A binding site made of loops and exposed nonpolar side chains poses a particular problem: with few charges to pair with, a binder must recognize shape and cover an oily surface while remaining folded itself. Such a site was the one presented by PraB, the protein activator of alkane oxidation from Sphingomonas. All structures and binding effects described here were computed predictions, and none was measured.

Target sequence: MKLFSAICASALALAGAGTANATTYTPAGTYVFQGSVNVNKGIALTCVLKLTVVVPEAAPDAHGTFSHGHTATATPVLSAGNFLCPTVTFSATPYPVSFDGTNVTLSGVVVNTITPGGCSGSISGVWNGGATPRSISLNASLPGGGTSAPCTIVGTITQISGPAGLTITNP

Starting minibinder, 65 residues: GWKEKYKKQAFEFLEKLRPIIPNPELFQKLLKEVEEIFDTNDDKKEIIKKMKEAIKKYIELAAAQ

In silico complex, binder last:
């Protein structure tokens, strides 16, 4: 009987804090990446992708020193380039961001397209953490609904605002 | 200007929709409706909105056949 209480307390302790294994984004803040991308769902468009990435502070600094965060979320918008780029929209934003040491990944992405089926899944891109400004190189494909064509996105987006020197580390 | 550029891009996109709307009478109605949208509107956002609505309508009509 008392072993169940100890097991539950242990599980809650493991779940109750950001783990020592959490990804770290330094500094915390709001970042905007932007660039020209080619998007394709059977029909190709050249668009501008704007990706707004929010990294909340894990521990606020009362003296205004930039700190770090352990989570990031992203909101993509397609605009400019082809006149019809704004018709491609995203639902269920913002998306959680993860980092595997090489790639950043947006998960739970839902793309609404004029053509039938839309797309859903993950978007991954290579994190160019040594670049100045930082950039993300995208070459991704998301499954289409039903038998519809997948959505592809290819291009490089470059940081245009936010704190300089964004560093993403895994334990 | 911008309206002529956007109209060109719009009709290039519409021609790529032809396989999805194989009924040529329906497709011609879509082309005509988009032409009228550009002729009667001078606001980019309104043209995009009306064009999106028109395309969805004709894709739905084609699927019902």
């Amino acid at each position: 009987m008392k072993l169940f209480s100890a097991i539950c307390a242990s599980a809650l302790a493991l779940a109750g804090a950001g783990t020592a294994n959490a990804t770290t984004y330094t500094p915390a803040g709001t970042y905007v990446f932007q660039g020209s991308v080619n998007v394709n769902k059977g029909i190709a468009l050249t668009c501008v992708l704007k990706l707004t990435v929010v990294v909340p502070e894990a521990a606020p600094d009362a003296h205004g020193t930039f700190s770090h965060g352990h989570t990031a979320t992203a909101t993509p918008v397609l605009s400019a380039g082809n006149f019809l780029c704004p018709t491609v929209t995203f639902s269920a934003t913002p998306y959680p961001v993860s980092f595997d040491g090489t790639n950043v990944t947006l998960s739970g992405v839902v793309v609404n397209t004029i053509t039938p089926g839309g797309c859903s899944g993950s978007i991954s891109g290579v994190w160019n953490g040594g670049a100045t400004p930082r950039s993300i190189s995208l070459n991704a494909s998301l499954p289409g609904g039903g038998t519809s064509a997948p959505c592809t996105i290819v291009g490089t987006i470059t940081q245009i605002s936010g704190p300089a020197g964004l560093t993403i580390t895994n334990p | 200007g911008w309206k002529e550029k956007y109209k060109k891009q719009a009709f290039e996109f519409l021609e790529k929709l032809r396989p999805i709307i194989p009924n040529p009478e329906l497709f011609q109605k879509l082309l005509k409706e988009v032409e009228e949208i550009f002729d009667t509107n001078d606001d980019k956002k309104e043209i995009i909105k009306k064009m999106k609505e028109a395309i969805k309508k004709y894709i739905e009509l084609a699927a019902a056949q």

The target offered Ile43, Phe83, Leu84, Ile114 and Pro116 on loops, with Leu45 on a strand. The binder met them with three helices. Each variant was made from, and compared with, the incumbent, meaning the best design so far.

## Variant 1: F13L and L17Y

Together, F13L and L17Y in helix 1 greatly reduced predicted binding. Binder Phe13 had lain against target Ile43, Leu45, Leu84 and Ile114, and binder Leu17 against Ile43. The variant could not be placed reliably. Shrinking one side chain while enlarging its neighbor may have spoiled the fit, but neither effect was isolated.

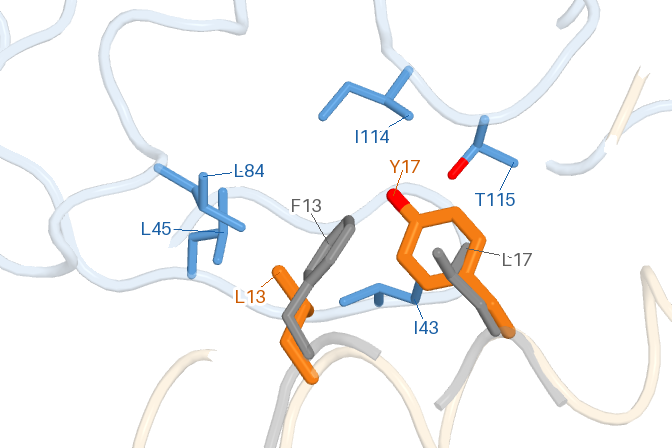
F13L and L17Y near target Ile43, Leu45, Leu84 and Ile114, with old side chains gray, new ones orange and target residues blue. Throughout, dashed lines are the polar contacts of just the one model drawn; a bond that most other predictions lack is treated as absent in the text.

## Variant 2: L17K

Predicted binding was sharply reduced by L17K, and no dependable complex emerged. Leucine had given target Ile43 a nonpolar partner, whereas lysine probably brought a charge that was costly to remove from water.

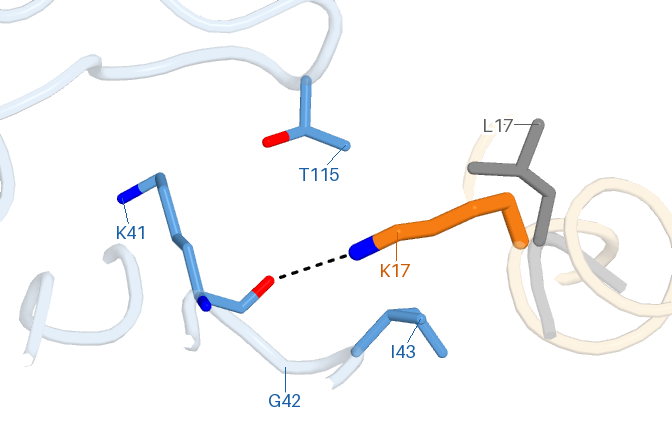
L17K beside target Lys41, Gly42, Ile43 and Thr115.

## Variant 3: Y6V

The helix 1 replacement Y6V reduced predicted binding. Valine still touched target Phe83, as tyrosine had, but binder Phe38 lost its contact with that ring. New contacts from binder Lys52 and Lys56 to target Ile114 apparently did not compensate for a less complete enclosure of Phe83.

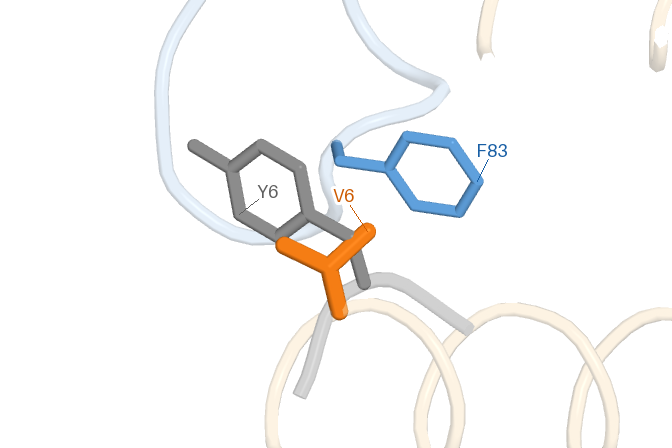
Y6V beside target Phe83.

## Variant 4: F38Y

With F38Y in helix 2, predicted binding was greatly reduced. Binder Phe38 had helped surround target Phe83, and adding just a hydroxyl left the binder's placement uncertain. The pocket may have lacked either room or a hydrogen-bond partner for that group.

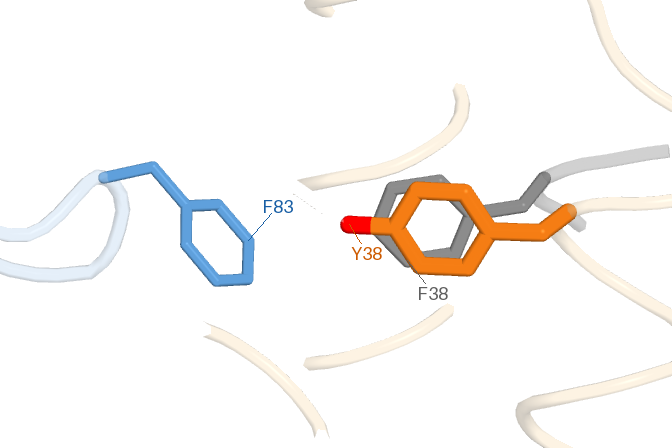
F38Y beside target Phe83.

## Variant 5: K16V and F38R

Combining K16V and F38R strongly reduced predicted binding. Binder Lys16, in helix 1, had rested against target Ile43, and Phe38 against target Phe83; the new contacts could not be established. A charge in the aromatic pocket was a plausible cause, although valine also favors helices less than lysine does.

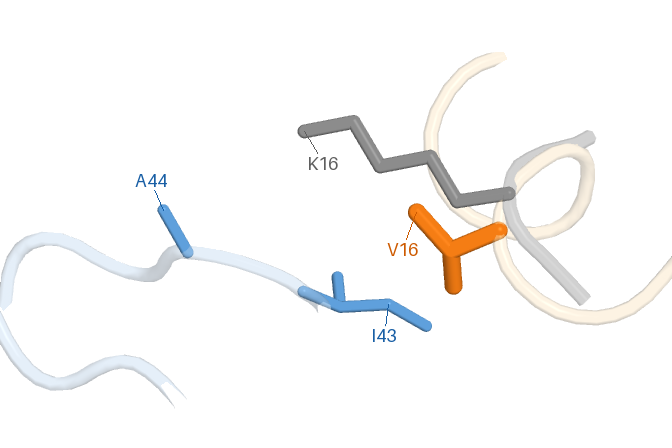
K16V near target Ile43 and Ala44, with the variant overlaid on the incumbent's pose.

## Variant 6: Q9Y and K16P

Predicted binding was much reduced with Q9Y and K16P, which gave no trustworthy arrangement. Binder Gln9, in helix 1, had touched target Asn82 and Phe83 and hydrogen-bonded to the Phe83 backbone. Tyrosine removed the glutamine amide, while proline tends to disrupt helices, so either could have been responsible.

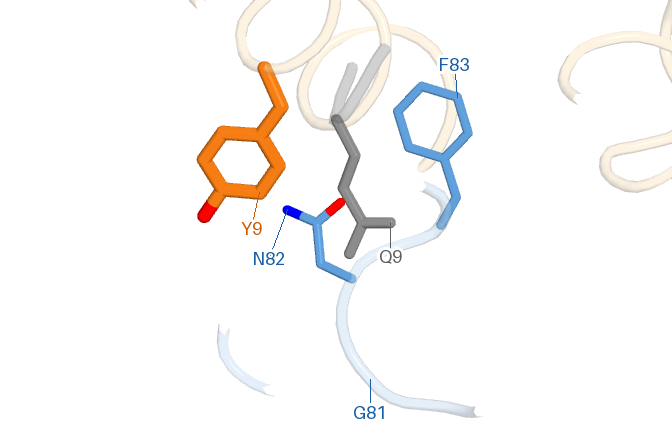
Q9Y beside target Gly81, Asn82 and Phe83.

## Variant 7: F13Q

On its own, F13Q greatly reduced predicted binding. A flexible polar amide replaced the ring that had sat among the target's leucines and isoleucines, and the binding geometry became uncertain. This suggested that the patch needed a broad nonpolar face.

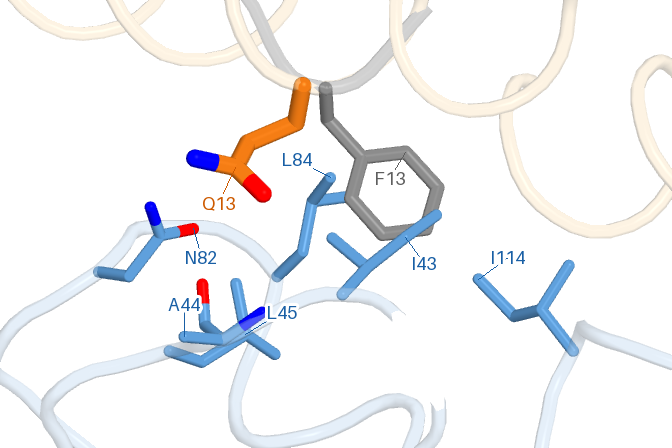
F13Q superimposed on the incumbent's pose, near target Ile43, Leu45, Leu84 and Ile114.

## Variant 8: I48T

In helix 3, I48T left predicted binding severely reduced. Binder Ile48 had formed another wall around target Phe83. Threonine is also branched but is smaller and more polar, so it probably lined the pocket poorly, though no reliable complex was available to confirm this.

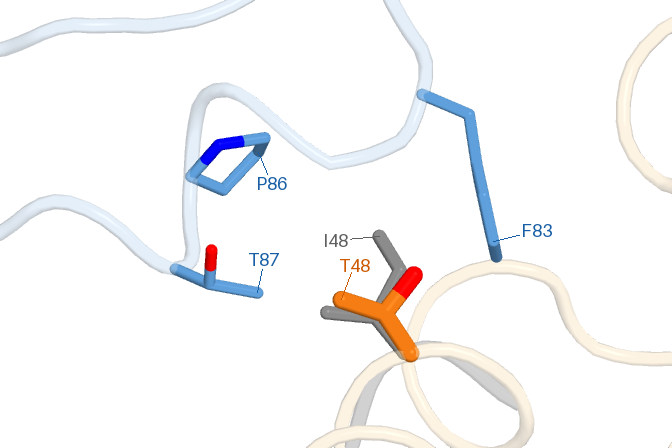
I48T overlaid on the incumbent's pose, near target Phe83, Pro86 and Thr87.

## Variant 9: Y6R

Predicted binding was reduced by Y6R. Arginine kept the contact with target Phe83, but binder Gln9 no longer reached target Asn82. As with valine, merely touching Phe83 seemed no substitute for offering it an aromatic ring.

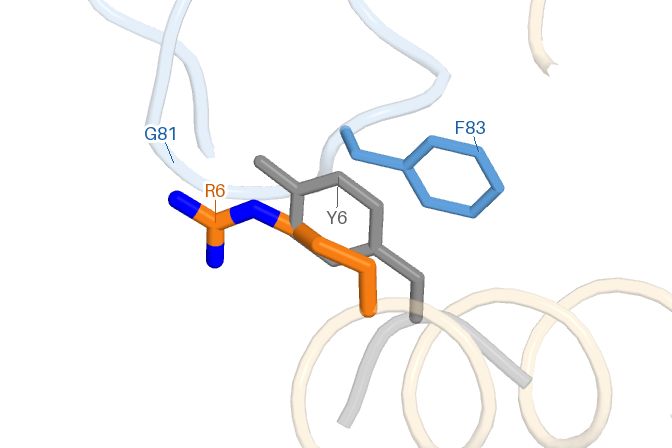
Y6R near target Gly81 and Phe83.

## Variant 10: K16M and K52Q

The pair K16M and K52Q reduced predicted binding. Binder Met16 retained the contact with target Ile43, while Gln52, in helix 3, kept target Thr87 and added Ile114. These contacts did not explain the decline.

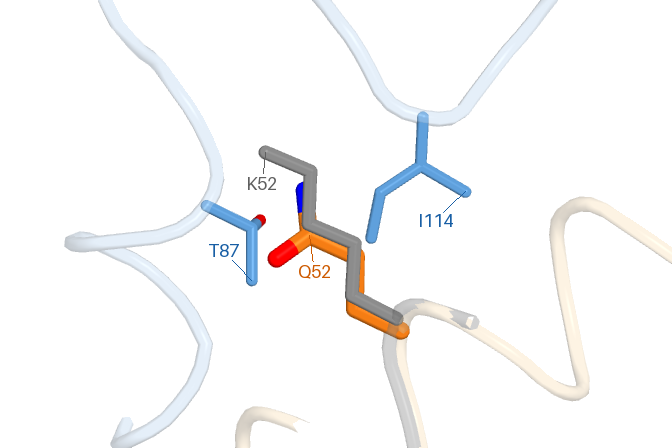
K52Q near target Thr87 and Ile114.

## Variant 11: F13N and K52I

When F13N accompanied K52I, predicted binding was greatly reduced. The binder lost its ring at the target's aliphatic patch and its lysine beside target Thr87, and could not be positioned with confidence. The resemblance to F13Q pointed toward asparagine without clearing isoleucine.

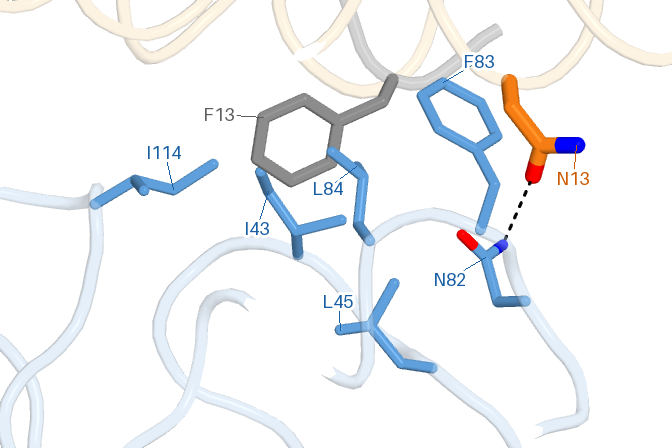
F13N near target Ile43, Leu45, Leu84 and Ile114.

## Variant 12: L17R

The replacement L17R sharply reduced predicted binding. Arginine, like lysine, put a charge where leucine had met target Ile43, and again no credible complex resulted. Length alone apparently could not replace a compact hydrocarbon.

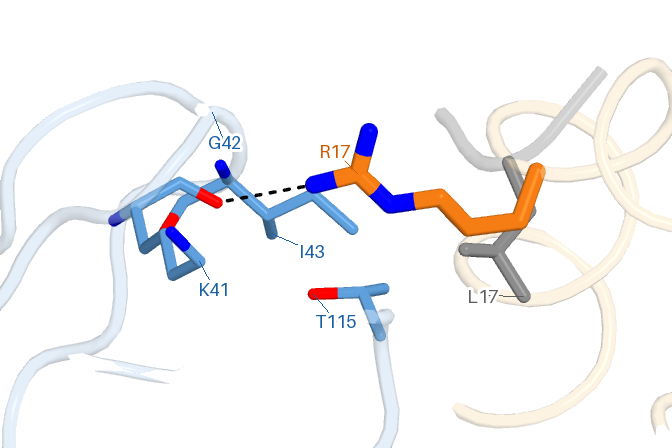
L17R beside target Lys41, Gly42, Ile43 and Thr115.

## Variant 13: I47R

Predicted binding was strongly reduced by I47R in helix 3. Binder Ile47 had only grazed target Phe83, so direct contact hardly explained why the binder's position became uncertain. Arginine may instead have disturbed the packing between the binder's own helices.

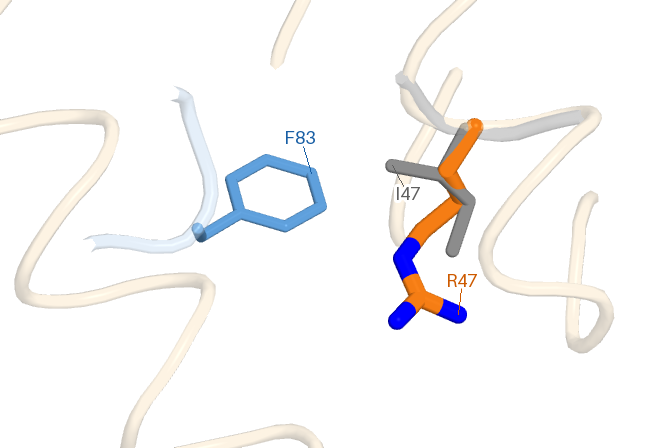
I47R near target Phe83, superimposed on the incumbent's pose.

## Variant 14: Q9E and I48T

Pairing Q9E with I48T greatly reduced predicted binding. Both original residues had contacted target Phe83, and their successors could not be located reliably. Glutamate cannot donate a hydrogen bond as glutamine can, but I48T alone had been very damaging, so the cost of Q9E remained unknown.

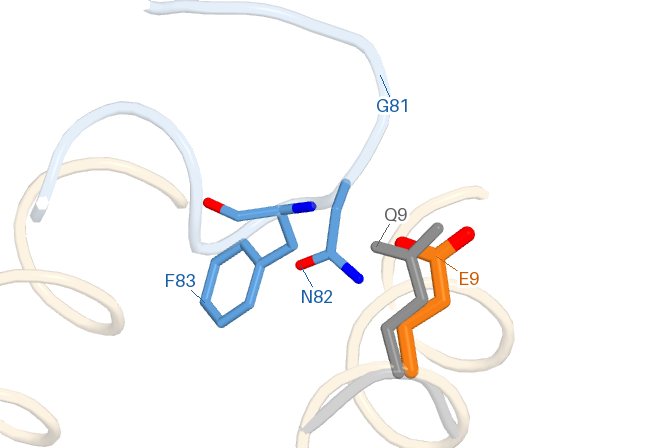
Q9E overlaid on the incumbent's pose, near target Gly81, Asn82 and Phe83.

## Variant 15: F13R and L17N

With F13R and L17N, predicted binding was again much reduced. Nonpolar partners of target Ile43 became charged or polar, and no convincing interface formed in the model. This agreed with the single replacements at both positions.

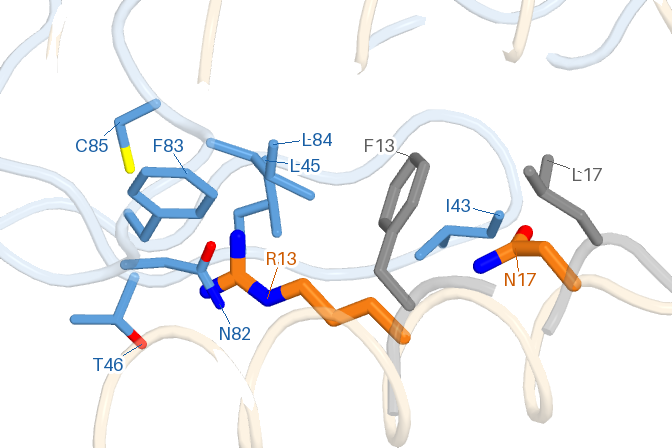
F13R and L17N overlaid on the incumbent's pose, near target Ile43, Leu45, Phe83 and Leu84.

## Variant 16: Y6M and I59V

Y6M and I59V together reduced predicted binding. Binder Met6 still met target Phe83, and Val59, in helix 3, still met target Pro116. However, binder Gln9, Phe38 and Met51 lost contact with target Asn82, Phe83 and Leu84, respectively. Smaller side chains may have loosened the wider interface despite remaining nonpolar.

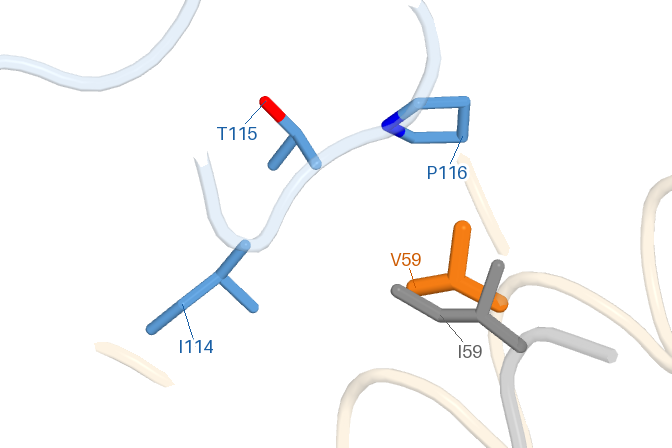
I59V beside target Ile114, Thr115 and Pro116.

## Variant 17: I20Y and K56E

I20Y and K56E together greatly improved predicted binding. In helix 1, binder Ile20 had scarcely reached target Thr115, whereas Tyr20 lay against both Thr115 and Pro116. Binder position 56, in helix 3, had no persistent target contact before or after, while binder Lys52 gained one with target Ile114.

Aromatic rings often sit favorably against proline, making Tyr20 the more evident explanation, but a contribution from the charge reversal could not be excluded. Both replacements were carried forward, and this variant succeeded the starting design as the incumbent.

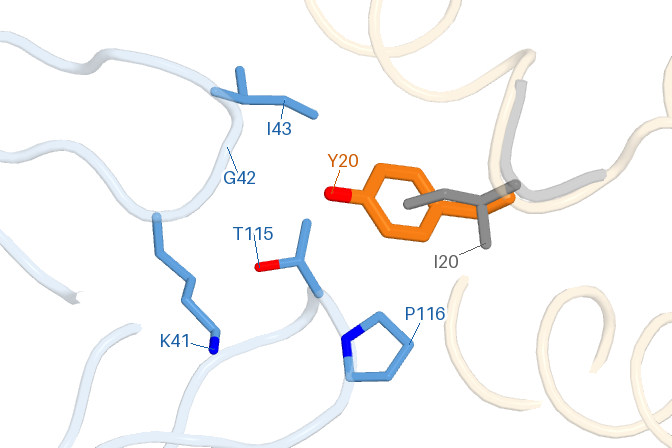
I20Y near target Ile43, Thr115 and Pro116.

## Variant 18: Q9A

Against the new incumbent, Q9A greatly reduced predicted binding. Alanine still touched target Phe83 but lost the hydrogen bond to its backbone and the contact with target Asn82. This single replacement suggested that glutamine fixed the loop's position, supplying a directionality that nonpolar contact lacks.

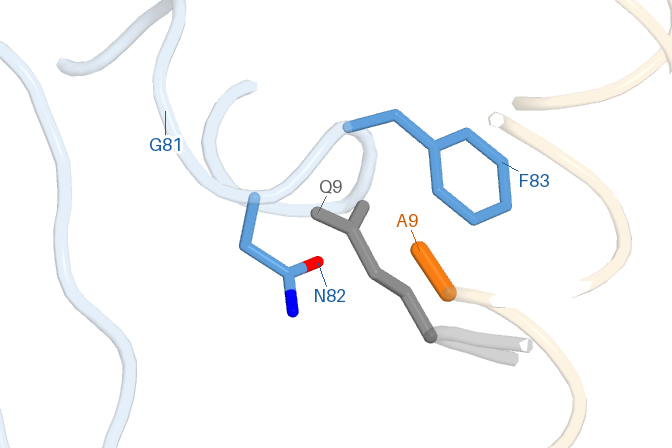
Q9A beside target Gly81, Asn82 and Phe83.

## Variant 19: F13Y

Predicted binding was improved by F13Y, which was kept. Binder Tyr13 contacted target Ile43, Leu45 and Leu84, just as Phe13 had in the incumbent. Retaining the ring probably preserved the fit, but the contacts at this position did not reveal why the hydroxyl helped.

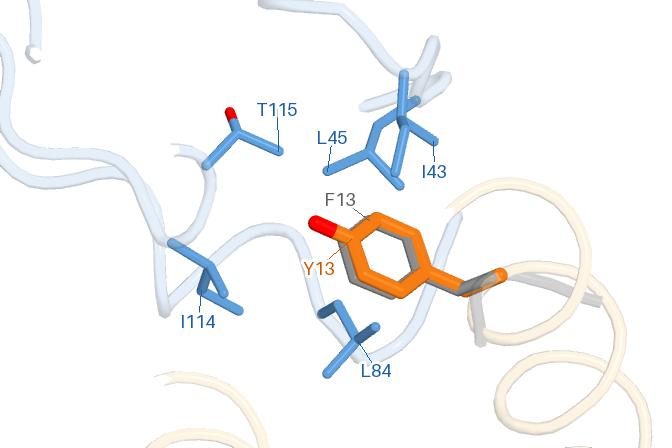
F13Y near target Ile43, Leu45, Leu84, Ile114 and Thr115.

## What the target asked of a binder

The best design overall carried F13Y, I20Y and K56E. Its predicted binding was greatly improved over the start, and its interface was modelled with confidence.

Final sequence: GWKEKYKKQAFEYLEKLRPYIPNPELFQKLLKEVEEIFDTNDDKKEIIKKMKEAIEKYIELAAAQ

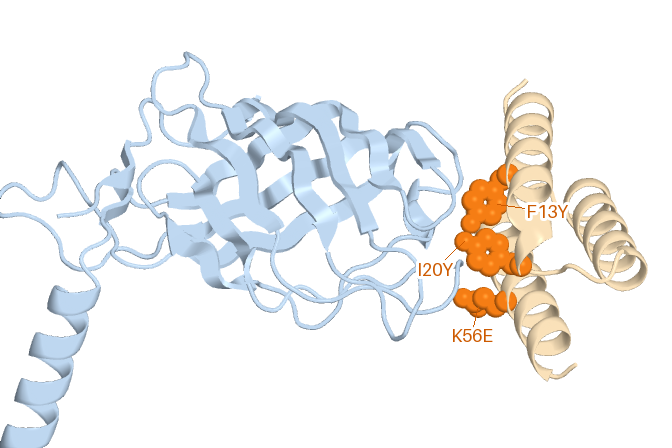
The whole final complex, with the target pale blue, the binder pale orange and side chains that differ from the start as orange spheres.

The predictions favored a largely nonpolar pocket around target Phe83, built from binder Tyr6, Ala10, Phe38, Ile48 and Met51, with Gln9 hydrogen-bonding to the target backbone. Beside it, they favored an aromatic ring at binder position 13, preferably tyrosine, and leucine at 17 against target Ile43. Binder Tyr20, tested only alongside Glu56, extended the final interface across target Ile43, Thr115 and Pro116, while binder Ile55 and Ile59 covered target Ile114 and Pro116.

The predictions argued against removing the ring at binder position 6 or 13, shortening Gln9 to alanine, placing a positive charge at 17 or 47, or adding polarity at 38 or 48. Even a hydroxyl had to suit its location: it was favored at position 13 and strongly disfavored at position 38, in the pocket around target Phe83.